The target was an ACT domain-containing protein: MTVQQLSVFIENKAGTLLKVLELLKEAKIQLIASTIADTVEYGIYRIICSEPMRAYNTLKEANISVALSDVFALTLDNQVGRAADAIKIFSDAKIGITYMYSFLLGDKGILIFRTDNPDRAREVIILNNLSFVADKDLSSLI

The starting antibody Fv, with VH and VL each numbered sequentially, was: VH: QITLKESGPTLVKPTQTLTLTCTFSGFSVDDPEIGVSWIRQPPGKALEWLALIFFVGKVINNPSLKSRLTVTKDTSKNQVVLTMTNMDPVDTATYYCARSDGLRGFDYWGQGTLVTVSS VL: DIQMTQSPSSLSTSVGDRVTITCRASQGVSFKLAWYQQKPGKAPKLLIYEATILQSGVASRFSGSGSGTDFTFTISSLQPEDVATYFCQQYYYTPYTFGQGTKLEIK

Backbone model:
Amino acid sequence: MTVQQLSVFIENKAGTLLKVLELLKEAKIQLIASTIADTVEYGIYRIICSEPMRAYNTLKEANISVALSDVFALTLDNQVGRAADAIKIFSDAKIGITYMYSFLLGDKGILIFRTDNPDRAREVIILNNLSFVADKDLSSLI
Amino acid sequence: QITLKESGPTLVKPTQTLTLTCTFSGFSVDDPEIGVSWIRQPPGKALEWLALIFFVGKVINNPSLKSRLTVTKDTSKNQVVLTMTNMDPVDTATYYCARSDGLRGFDYWGQGTLVTVSS
Amino acid sequence: DIQMTQSPSSLSTSVGDRVTITCRASQGVSFKLAWYQQKPGKAPKLLIYEATILQSGVASRFSGSGSGTDFTFTISSLQPEDVATYFCQQYYYTPYTFGQGTKLEIK
């Protein structure tokens, strides 16, 4: 019920984000979704892509600080309020959401998130029959 | 429950290398955006930030001590390790590790360990 | 490096009094300012972050205000358990730096 996310440390100066994007482009790695969490001095660029391990190795070999980690991925239909409904389920279970972002993949909405209690989040997803995505599912949808 | 604990020698001779281990629990090493800082406090004096390691692997050192500091992580053991070379009596301090998420400063601290540098 | 200067360096006052401690940064730190309480032999405890936001589990008599270079920490009604040293700390640019502390005592 998780997908692999790259987390890339970006110094907050001109050209550093572009360098990361150019490296992924040269490696022919498709960017599916991304978001950035930044401070004035640096940022963490979060990436969902077609080949996460190859992306990790590409960036690592270029001396870029990068990590792979698992994040939860839920499938949402395009009905109004579906993200709020999903978040309410976790809120009622006292599970904190550290961050989230969403994107379209084909005709489905995908909600990516990280929690403060991943084992409990897995239980909640199962108990509430929430639709989820794994890395193999992302590849089939591209 | 989030906890951090410092461990290592409490007495070091001048010129020796200090190695301290921070063992933590209750927060995920799988979150690469979280970090751990090392901070020290000489007796009766102000706190001094030494270094920060993010779980993504990036280390930022206090430039005044950069040549003496090495900070590493072992995510399989929930540990962060500080190595500080060429210890001097002025380095006598209580050494703390603390969690940093970039948003709230240092929200959880270990109890600290006093390191005395004397012959 | 951003220098953090606290005032006063020590303060002695009575239970129930309002306490005000100031912190000045040598250059702007936006809202990236924290206040800590430290009791003897103990680690610092985070009270306030982002200059004004109370940490979970901290008593409502503690508050912070300011932005940029000038910050104020307030205890609205001093309690006996508030005897401690208080620090400001900026986390805007590395190296992160702390004020020298304000020792608070009860008369």
């Amino acid at each position: 019920m998780t997908v692999q996310q790259l987390s890339v440390f970006i110094e907050n100066k001109a050209g550093t984000l572009l360098k990361v994007l150019e490296l992924l482009k040269e490696a022919k790695i498709q960017l599916i979704a991304s978001t950035i969490a930044d401070t004035v001095e640096y940022g963490i660029y979060r990436i969902i892509c077609s080949e996460p391990m190859r992306a990790y190795n590409t960036l690592k070999e270029a001396n870029i600080s990068v990590a792979l980690s698992d994040v939860f991925a839920l499938t949402l239909d395009n009905q109004v309020g579906r993200a709020a409904d999903a978040i309410k389920i976790f809120s009622d279970a006292k599970i904190g959401i550290t961050y989230m972002y969403s994107f379209l993949l084909g005709d489905k909405g995908i909600l990516i998130f990280r929690t403060d209690n991943p084992d409990r989040a897995r239980e909640v997803i199962i108990l509430n029959n929430l639709s989820f995505v794994a890395d193999k599912d992302l590849s089939s949808l591209i | 429950q989030i906890t951090l604990k410092e461990s290592g020698p409490t007495l070091v001779k001048p010129t020796q290398t200090l190695t301290l281990t921070c063992t933590f629990s209750g927060f995920s090493v799988d979150d690469p955006e979280i970090g751990v800082s090392w901070i020290r406090q000489p007796p009766g004096k102000a706190l001094e930030w030494l270094a920060l390691i993010f779980f993504v692997g990036k280390v930022i050192n206090n430039p005044s001590l950069k040549s003496r500091l090495t900070v590493t992580k072992d995510t399989s053991k929930n540990q962060v390790v500080l190595t500080m070379t060429n210890m001097d009596p002025v380095d006598t301090a209580t050494y703390y590790c603390a969690r940093s998420d970039g948003l709230r400063g240092f929200d959880y601290w270990g109890q600290g360990t006093l390191v005395t540098v004397s012959s | 490096d951003i220098q953090m200067t606290q005032s006063p360096s020590s303060l002695s006052t009575s239970v129930g009094d309002r306490v005000t401690i100031t912190c000045r940064a040598s250059q702007g730190v936006s809202f990236k300012l924290a206040w800590y309480q430290q009791k003897p032999g103990k680690a610092p405890k985070l009270l306030i972050y982002e200059a004004t936001i109370l940490q979970s589990g901290v008593a409502s008599r503690f508050s912070g205000s300011g932005s940029g270079t000038d910050f104020t920490f307030t205890i609205s009604s001093l309690q006996p358990e508030d005897v401690a040293t208080y620090f400001c700390q900026q986390y805007y640019y590395t190296p992160y730096t702390f004020g020298q502390g304000t020792k608070l005592e009860i008369k």

All structures and binding effects reported here were predicted by computation rather than measured.

## Candidate 1

VH G102Y replaced a CDR-H3 glycine with no stable target contact, and VL T94K replaced a CDR-L3 threonine that hydrogen-bonded to target E41. Predicted binding was impaired, and the starting design remained the parent. The candidate could not be placed reliably on the target, so neither replacement could be singled out.

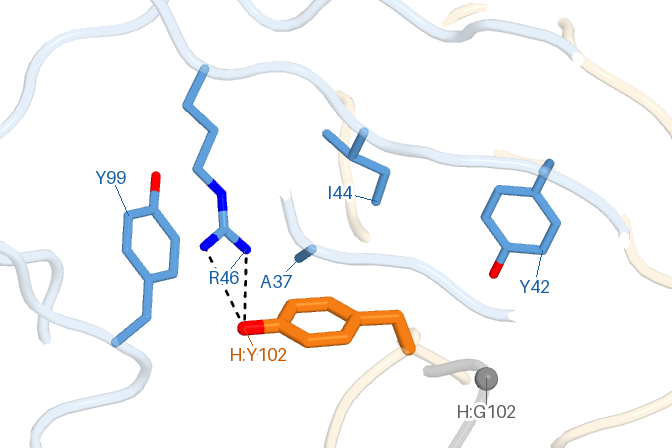
VH G102Y is shown with the old residue in gray, the new side chain in orange, and target A37, Y42, I44, R46 and Y99 in blue. These views use one predicted model apiece and draw its polar contacts as dashes; only those that persist from model to model count as bonds in the text.

## Candidate 2

In CDR-H1, VH P32T replaced a proline that rested against target S7 and A67. With it, the Fv was predicted to grip the target less well, and the parent was kept. No reliable bound structure emerged, although the rigid proline may have helped to shape the loop.

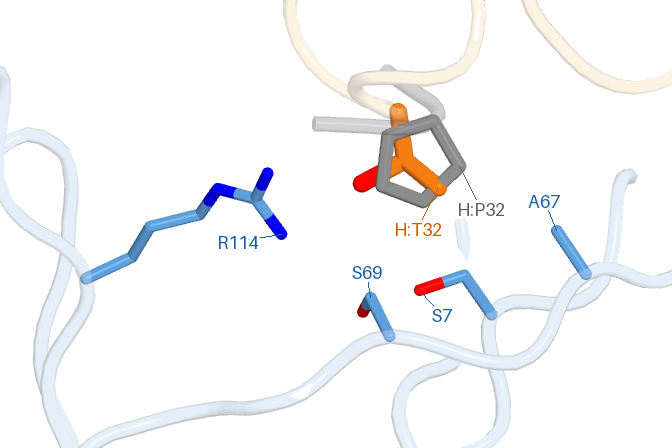
VH P32T is shown with target S7, A67, S69 and R114.

## Candidate 3

VH V56S changed a CDR-H2 residue lying against target S65, V66 and A67, while VL Y93F changed a CDR-L3 residue touching target V40 and E41. The modelled interaction kept about the strength of the parent, which was retained. VH S56 only grazed target S65, and VL F93 held only target V40. New contacts elsewhere, including a salt bridge from VH D101 to target R114, may have compensated.

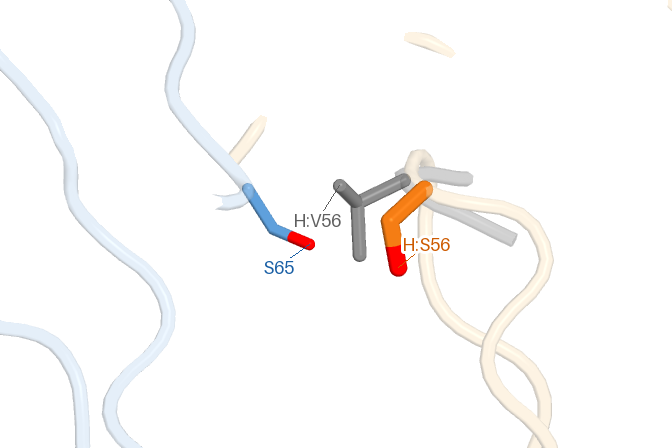
VH V56S is shown near target S65, with the parent overlaid on the new pose.

## Candidate 4

VH F54W enlarged a CDR-H2 ring that lay against target F9 and Y42. Of parent and candidate, the candidate was by far the better predicted binder, and it became the parent. The tryptophan kept both partners, but the Fv shifted. VH P32 gained contact with target L68 and a backbone hydrogen bond to target R114, and VH E33 hydrogen-bonded to target Y99. This repositioning may explain the gain, although VH D31 lost its salt bridge to target R114.

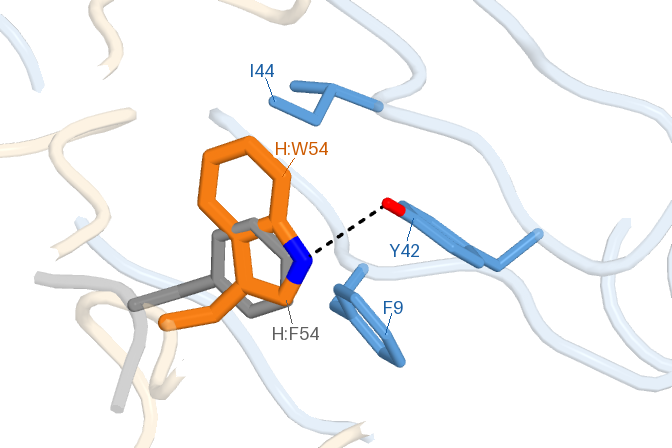
VH F54W is shown with target F9, Y42 and I44.

## Candidate 5

VH P32Q was combined with VH R104S in CDR-H3. The proline had touched target A67, L68, S69 and R114, and the arginine target T98. Computed binding was impaired, and both were discarded. VH Q32 merely brushed target R114, VH S104 made no lasting contact, and the Fv moved, separating VH E33 from target S7 and I44. This again suggested a structural role for the proline, without isolating it.

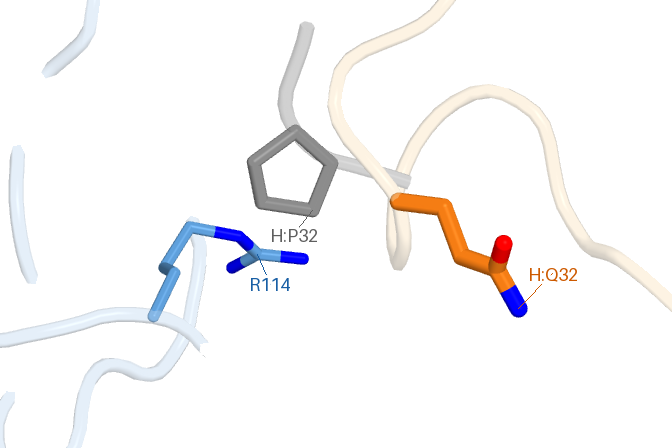
VH P32Q is shown near target R114, with the parent overlaid on the new pose.

## Candidate 6

VH F55W replaced a CDR-H2 phenylalanine seated against target S7, I44 and A67. The Fv was predicted to grip far less well, and the parent stood. The tryptophan met target F9 and I44, while the bonds from VH E33 to target Y99 and from VH D101 to target R114 disappeared. In this parent, the larger ring apparently disturbed the wider interface.

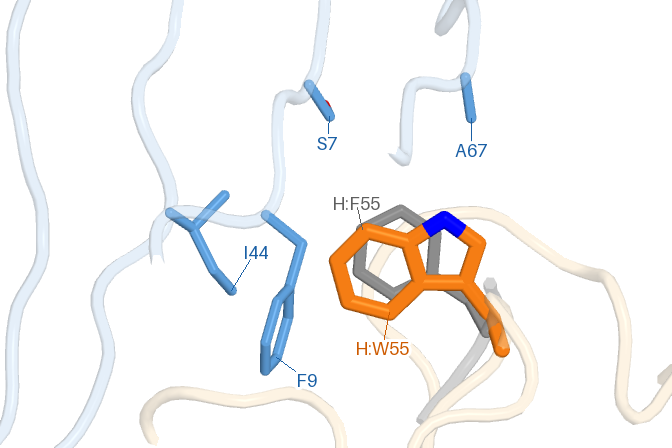
VH F55W is shown with target S7, F9, I44 and A67.

## Candidate 7

VH F55Y added a hydroxyl to the same ring. It came with VL Y92L, at a CDR-L3 tyrosine that lay against target T39 and V40 and shared a backbone hydrogen bond with the latter. The modelled interaction lost much of its strength against the parent, and the pair was dropped. Without a dependable bound structure, the cause remained unresolved.

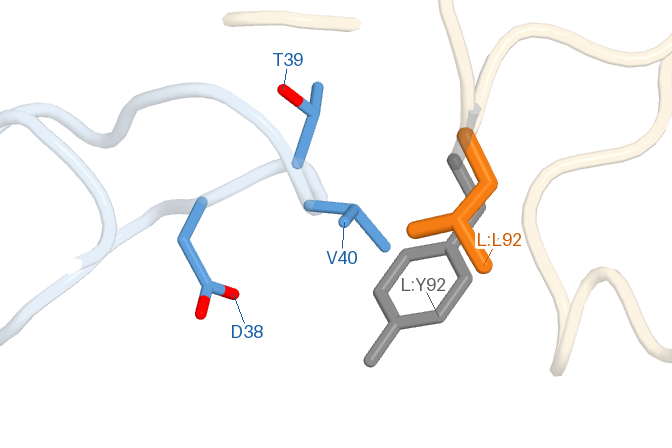
VL Y92L is shown with target D38, T39 and V40.

## Candidate 8

VL Y96V removed a CDR-L3 tyrosine that hydrogen-bonded to target Y42. The better predicted binder of the two was the candidate, which became the parent. The valine made no persistent contact, and VH G102 lost a backbone hydrogen bond to target R46, but VH L103 now reached target T39. A smaller side chain may have let CDR-H3 settle more favorably.

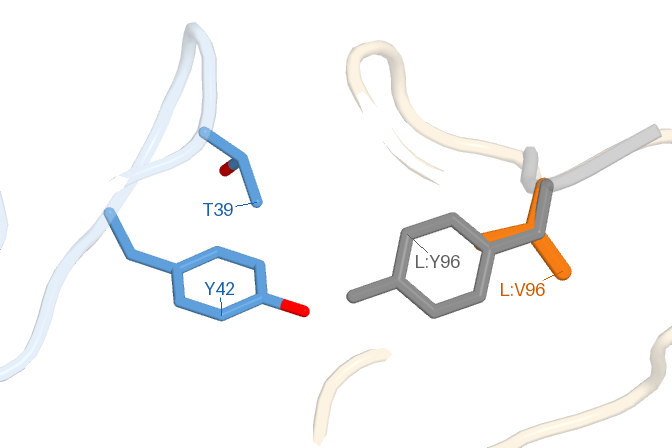
VL Y96V is shown with target T39 and Y42.

## Candidate 9

VH R104D reversed the charge of the residue resting on target T98. Predicted binding was preserved, and the parent was kept. The aspartate only skimmed target T98, suggesting that neither this contact nor the positive charge mattered much.

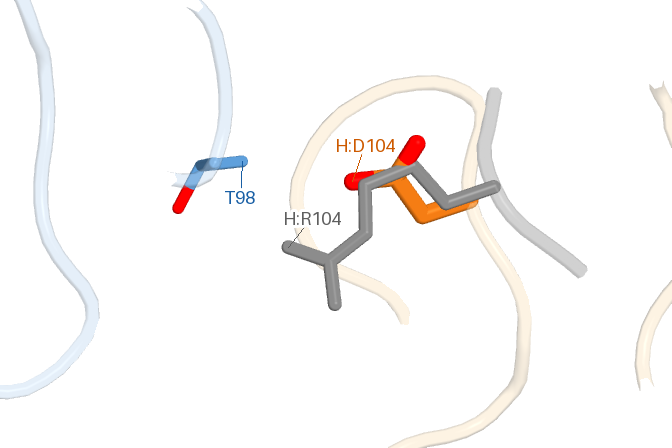
VH R104D is shown with target T98.

## Candidate 10

In CDR-L2, VL S56T replaced a serine hydrogen-bonded to target D116. The Fv was expected to grip about as well as before, and the serine was retained. Threonine made the same bond, presumably because it also carries a hydroxyl.

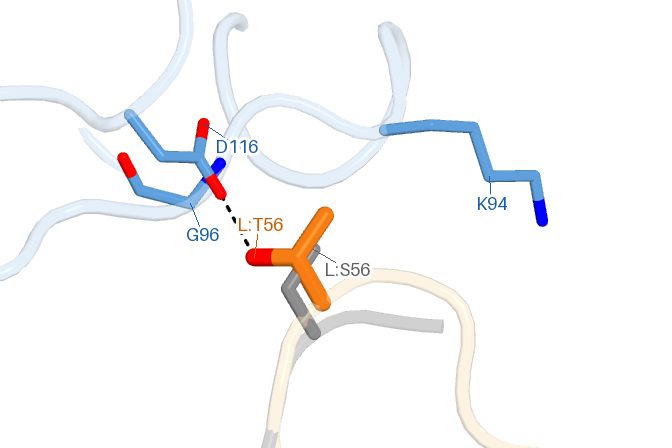
VL S56T is shown with target K94, G96 and D116.

## Candidate 11

VL S56Y placed an aromatic ring at that same site beside target D116. The computed interaction roughly matched the strength of the parent, which stayed. Tyrosine gave up the original bond, lay along target K94, I95 and G96, and hydrogen-bonded to the target K94 backbone, apparently an even trade.

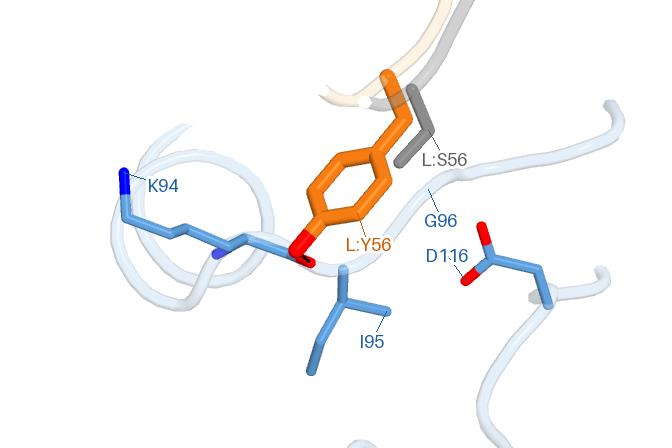
VL S56Y is shown with target K94, I95, G96 and D116.

## Candidate 12

VH L52A and VH W54I shrank two CDR-H2 residues, the first grazing target Y42 and the second covering target F9 and Y42. The parent was the better predicted binder and was kept. VH I54 retained both partners, whereas VH A52 had none. CDR-H1 contacts rearranged, and VH E33 lost hydrogen bonds to target Q5 and S7, a plausible cost that could not be assigned to either replacement.

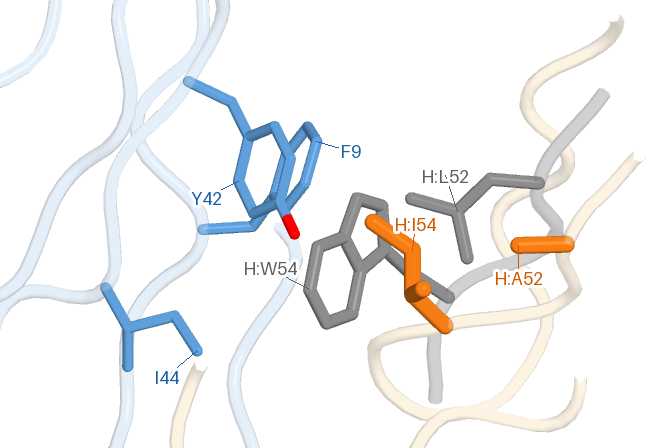
VH W54I and VH L52A are shown with target F9, Y42 and I44.

## Candidate 13

VH L103N replaced a CDR-H3 leucine nestled among target A37, D38, T39, Y42 and G43. Predicted binding was severely impaired, and the leucine stayed. Asparagine made only glancing contacts there. Being similar in size but polar, it probably could not supply the hydrophobic packing this site favored.

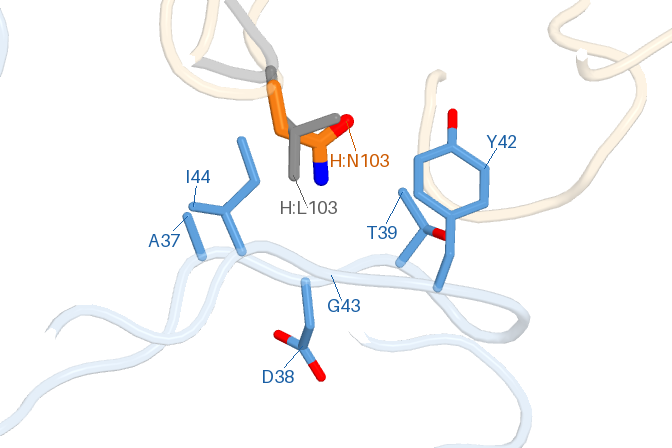
VH L103N is shown with target A37, D38, T39, Y42, G43 and I44.

## Candidate 14

VH W54L exchanged the ring against target F9 and Y42 for an aliphatic side chain. The modelled grip was about the same, and tryptophan was retained. Leucine kept only target F9, and VH L103 lost contact with target A37, D38 and T39. The contacts did not explain this tolerance, but a large ring was evidently not essential.

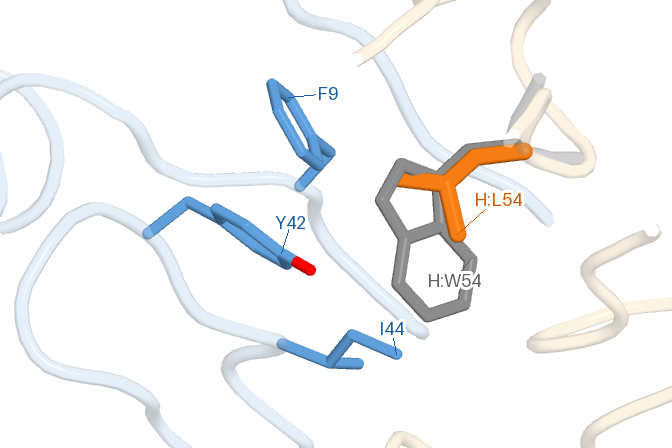
VH W54L is shown with target F9, Y42 and I44.

## Candidate 15

VH I60Y changed a CDR-H2 residue touching target Y42, and VH L103I reshaped the side chain among target A37, D38, T39, Y42 and G43. The predicted interaction gained strength over the parent, and both were carried forward. VH Y60 kept target Y42, reached target F9 and hydrogen-bonded to target E11, while VH I103 added target I44 to the leucine's partners. Either could have outweighed the contact lost between VH V56 and target V66.

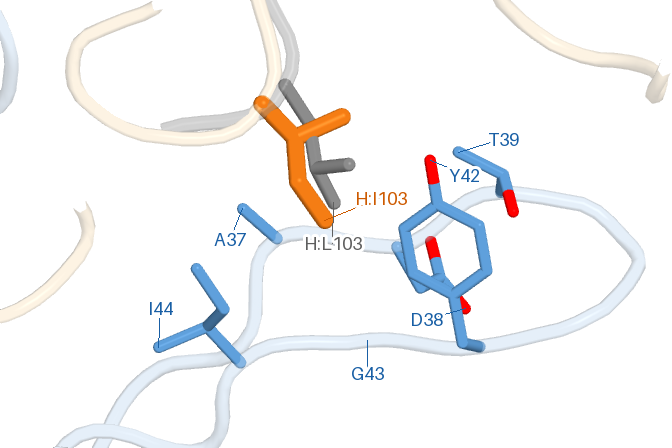
VH L103I is shown with target A37, D38, T39, Y42, G43 and I44.

## Candidate 16

VH F55W, at a ring now touching target F9, I44 and A67, was paired with VH F106S, at a CDR-H3 position without stable target contact. Neither parent nor candidate was clearly the better predicted binder, so the parent remained. VH W55 met target S7, F9 and I44, and VH S106 stayed unengaged. Unlike in candidate 6, contacts elsewhere survived, perhaps because the serine or the intervening replacements accommodated the ring.

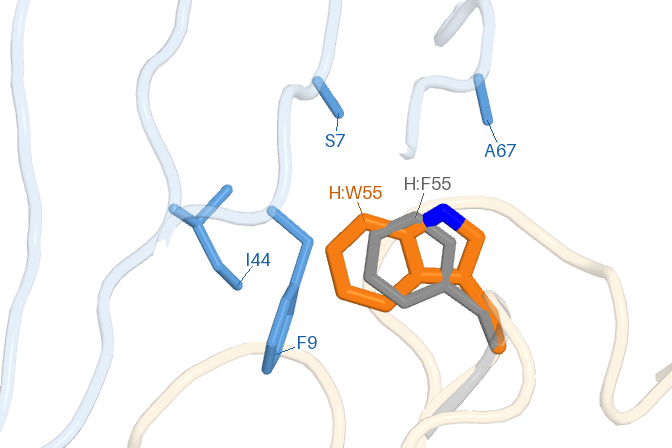
VH F55W is shown with target S7, F9, I44 and A67.

## Candidate 17

VL V96H replaced a valine with no persistent target contact. Computed binding was preserved, and the replacement was not adopted. Histidine lightly touched target Y42. VL T94 gained packing against target E41 while VH I103 lost target T39, changes that may have cancelled out.

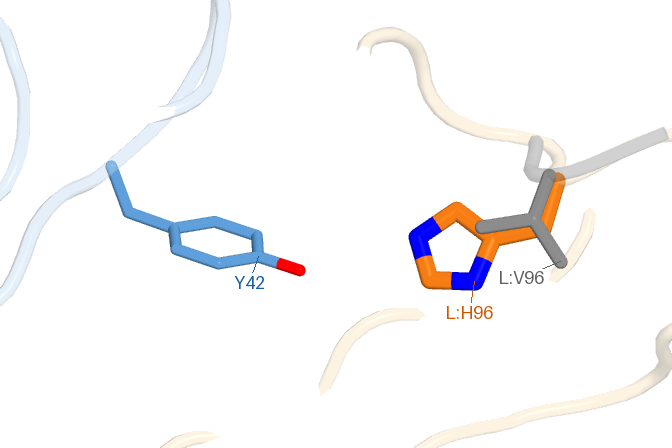
VL V96H is shown with target Y42.

## Final design and target preferences

Candidate 15 was the best design overall, carrying VH F54W, VH I60Y, VH L103I and VL Y96V. Its interface was modelled with confidence, and it was predicted to bind far better than the starting Fv.

Its sequence was: VH: QITLKESGPTLVKPTQTLTLTCTFSGFSVDDPEIGVSWIRQPPGKALEWLALIWFVGKVYNNPSLKSRLTVTKDTSKNQVVLTMTNMDPVDTATYYCARSDGIRGFDYWGQGTLVTVSS VL: DIQMTQSPSSLSTSVGDRVTITCRASQGVSFKLAWYQQKPGKAPKLLIYEATILQSGVASRFSGSGSGTDFTFTISSLQPEDVATYFCQQYYYTPVTFGQGTKLEIK

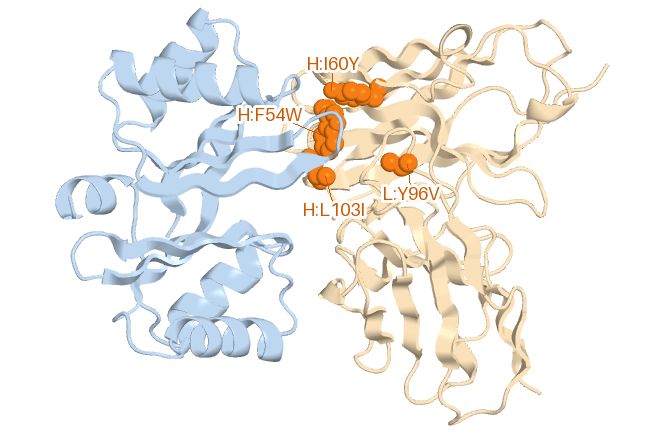
The final complex is shown with the target in pale blue, the Fv in pale orange, and side chains that differ from the start as orange spheres.

The predictions favored hydrophobic coverage of target F9, Y42 and I44. This came from tryptophan at VH 54 (where leucine was tolerated), phenylalanine at VH 55, tyrosine at VH 60 and a branched nonpolar residue at VH 103. Around this core, the best model retained proline at VH 32 and salt bridges from VH E33, VH K58 and VH D101 to target R46, E11 and R114, respectively. VL Y92 and VL T94 hydrogen-bonded to target V40 and E41. Residues smaller than tyrosine were favored at VL 96, whereas VH 104 and VL 56 tolerated quite different side chains.

The predictions argued most directly against polar asparagine at VH 103 and against losing VH P32. Enlarging VH F55 was risky and depended on context. The pairs VH G102Y with VL T94K, VH F55Y with VL Y92L, and VH L52A with VH W54I were also disfavored, although their members were not assessed separately.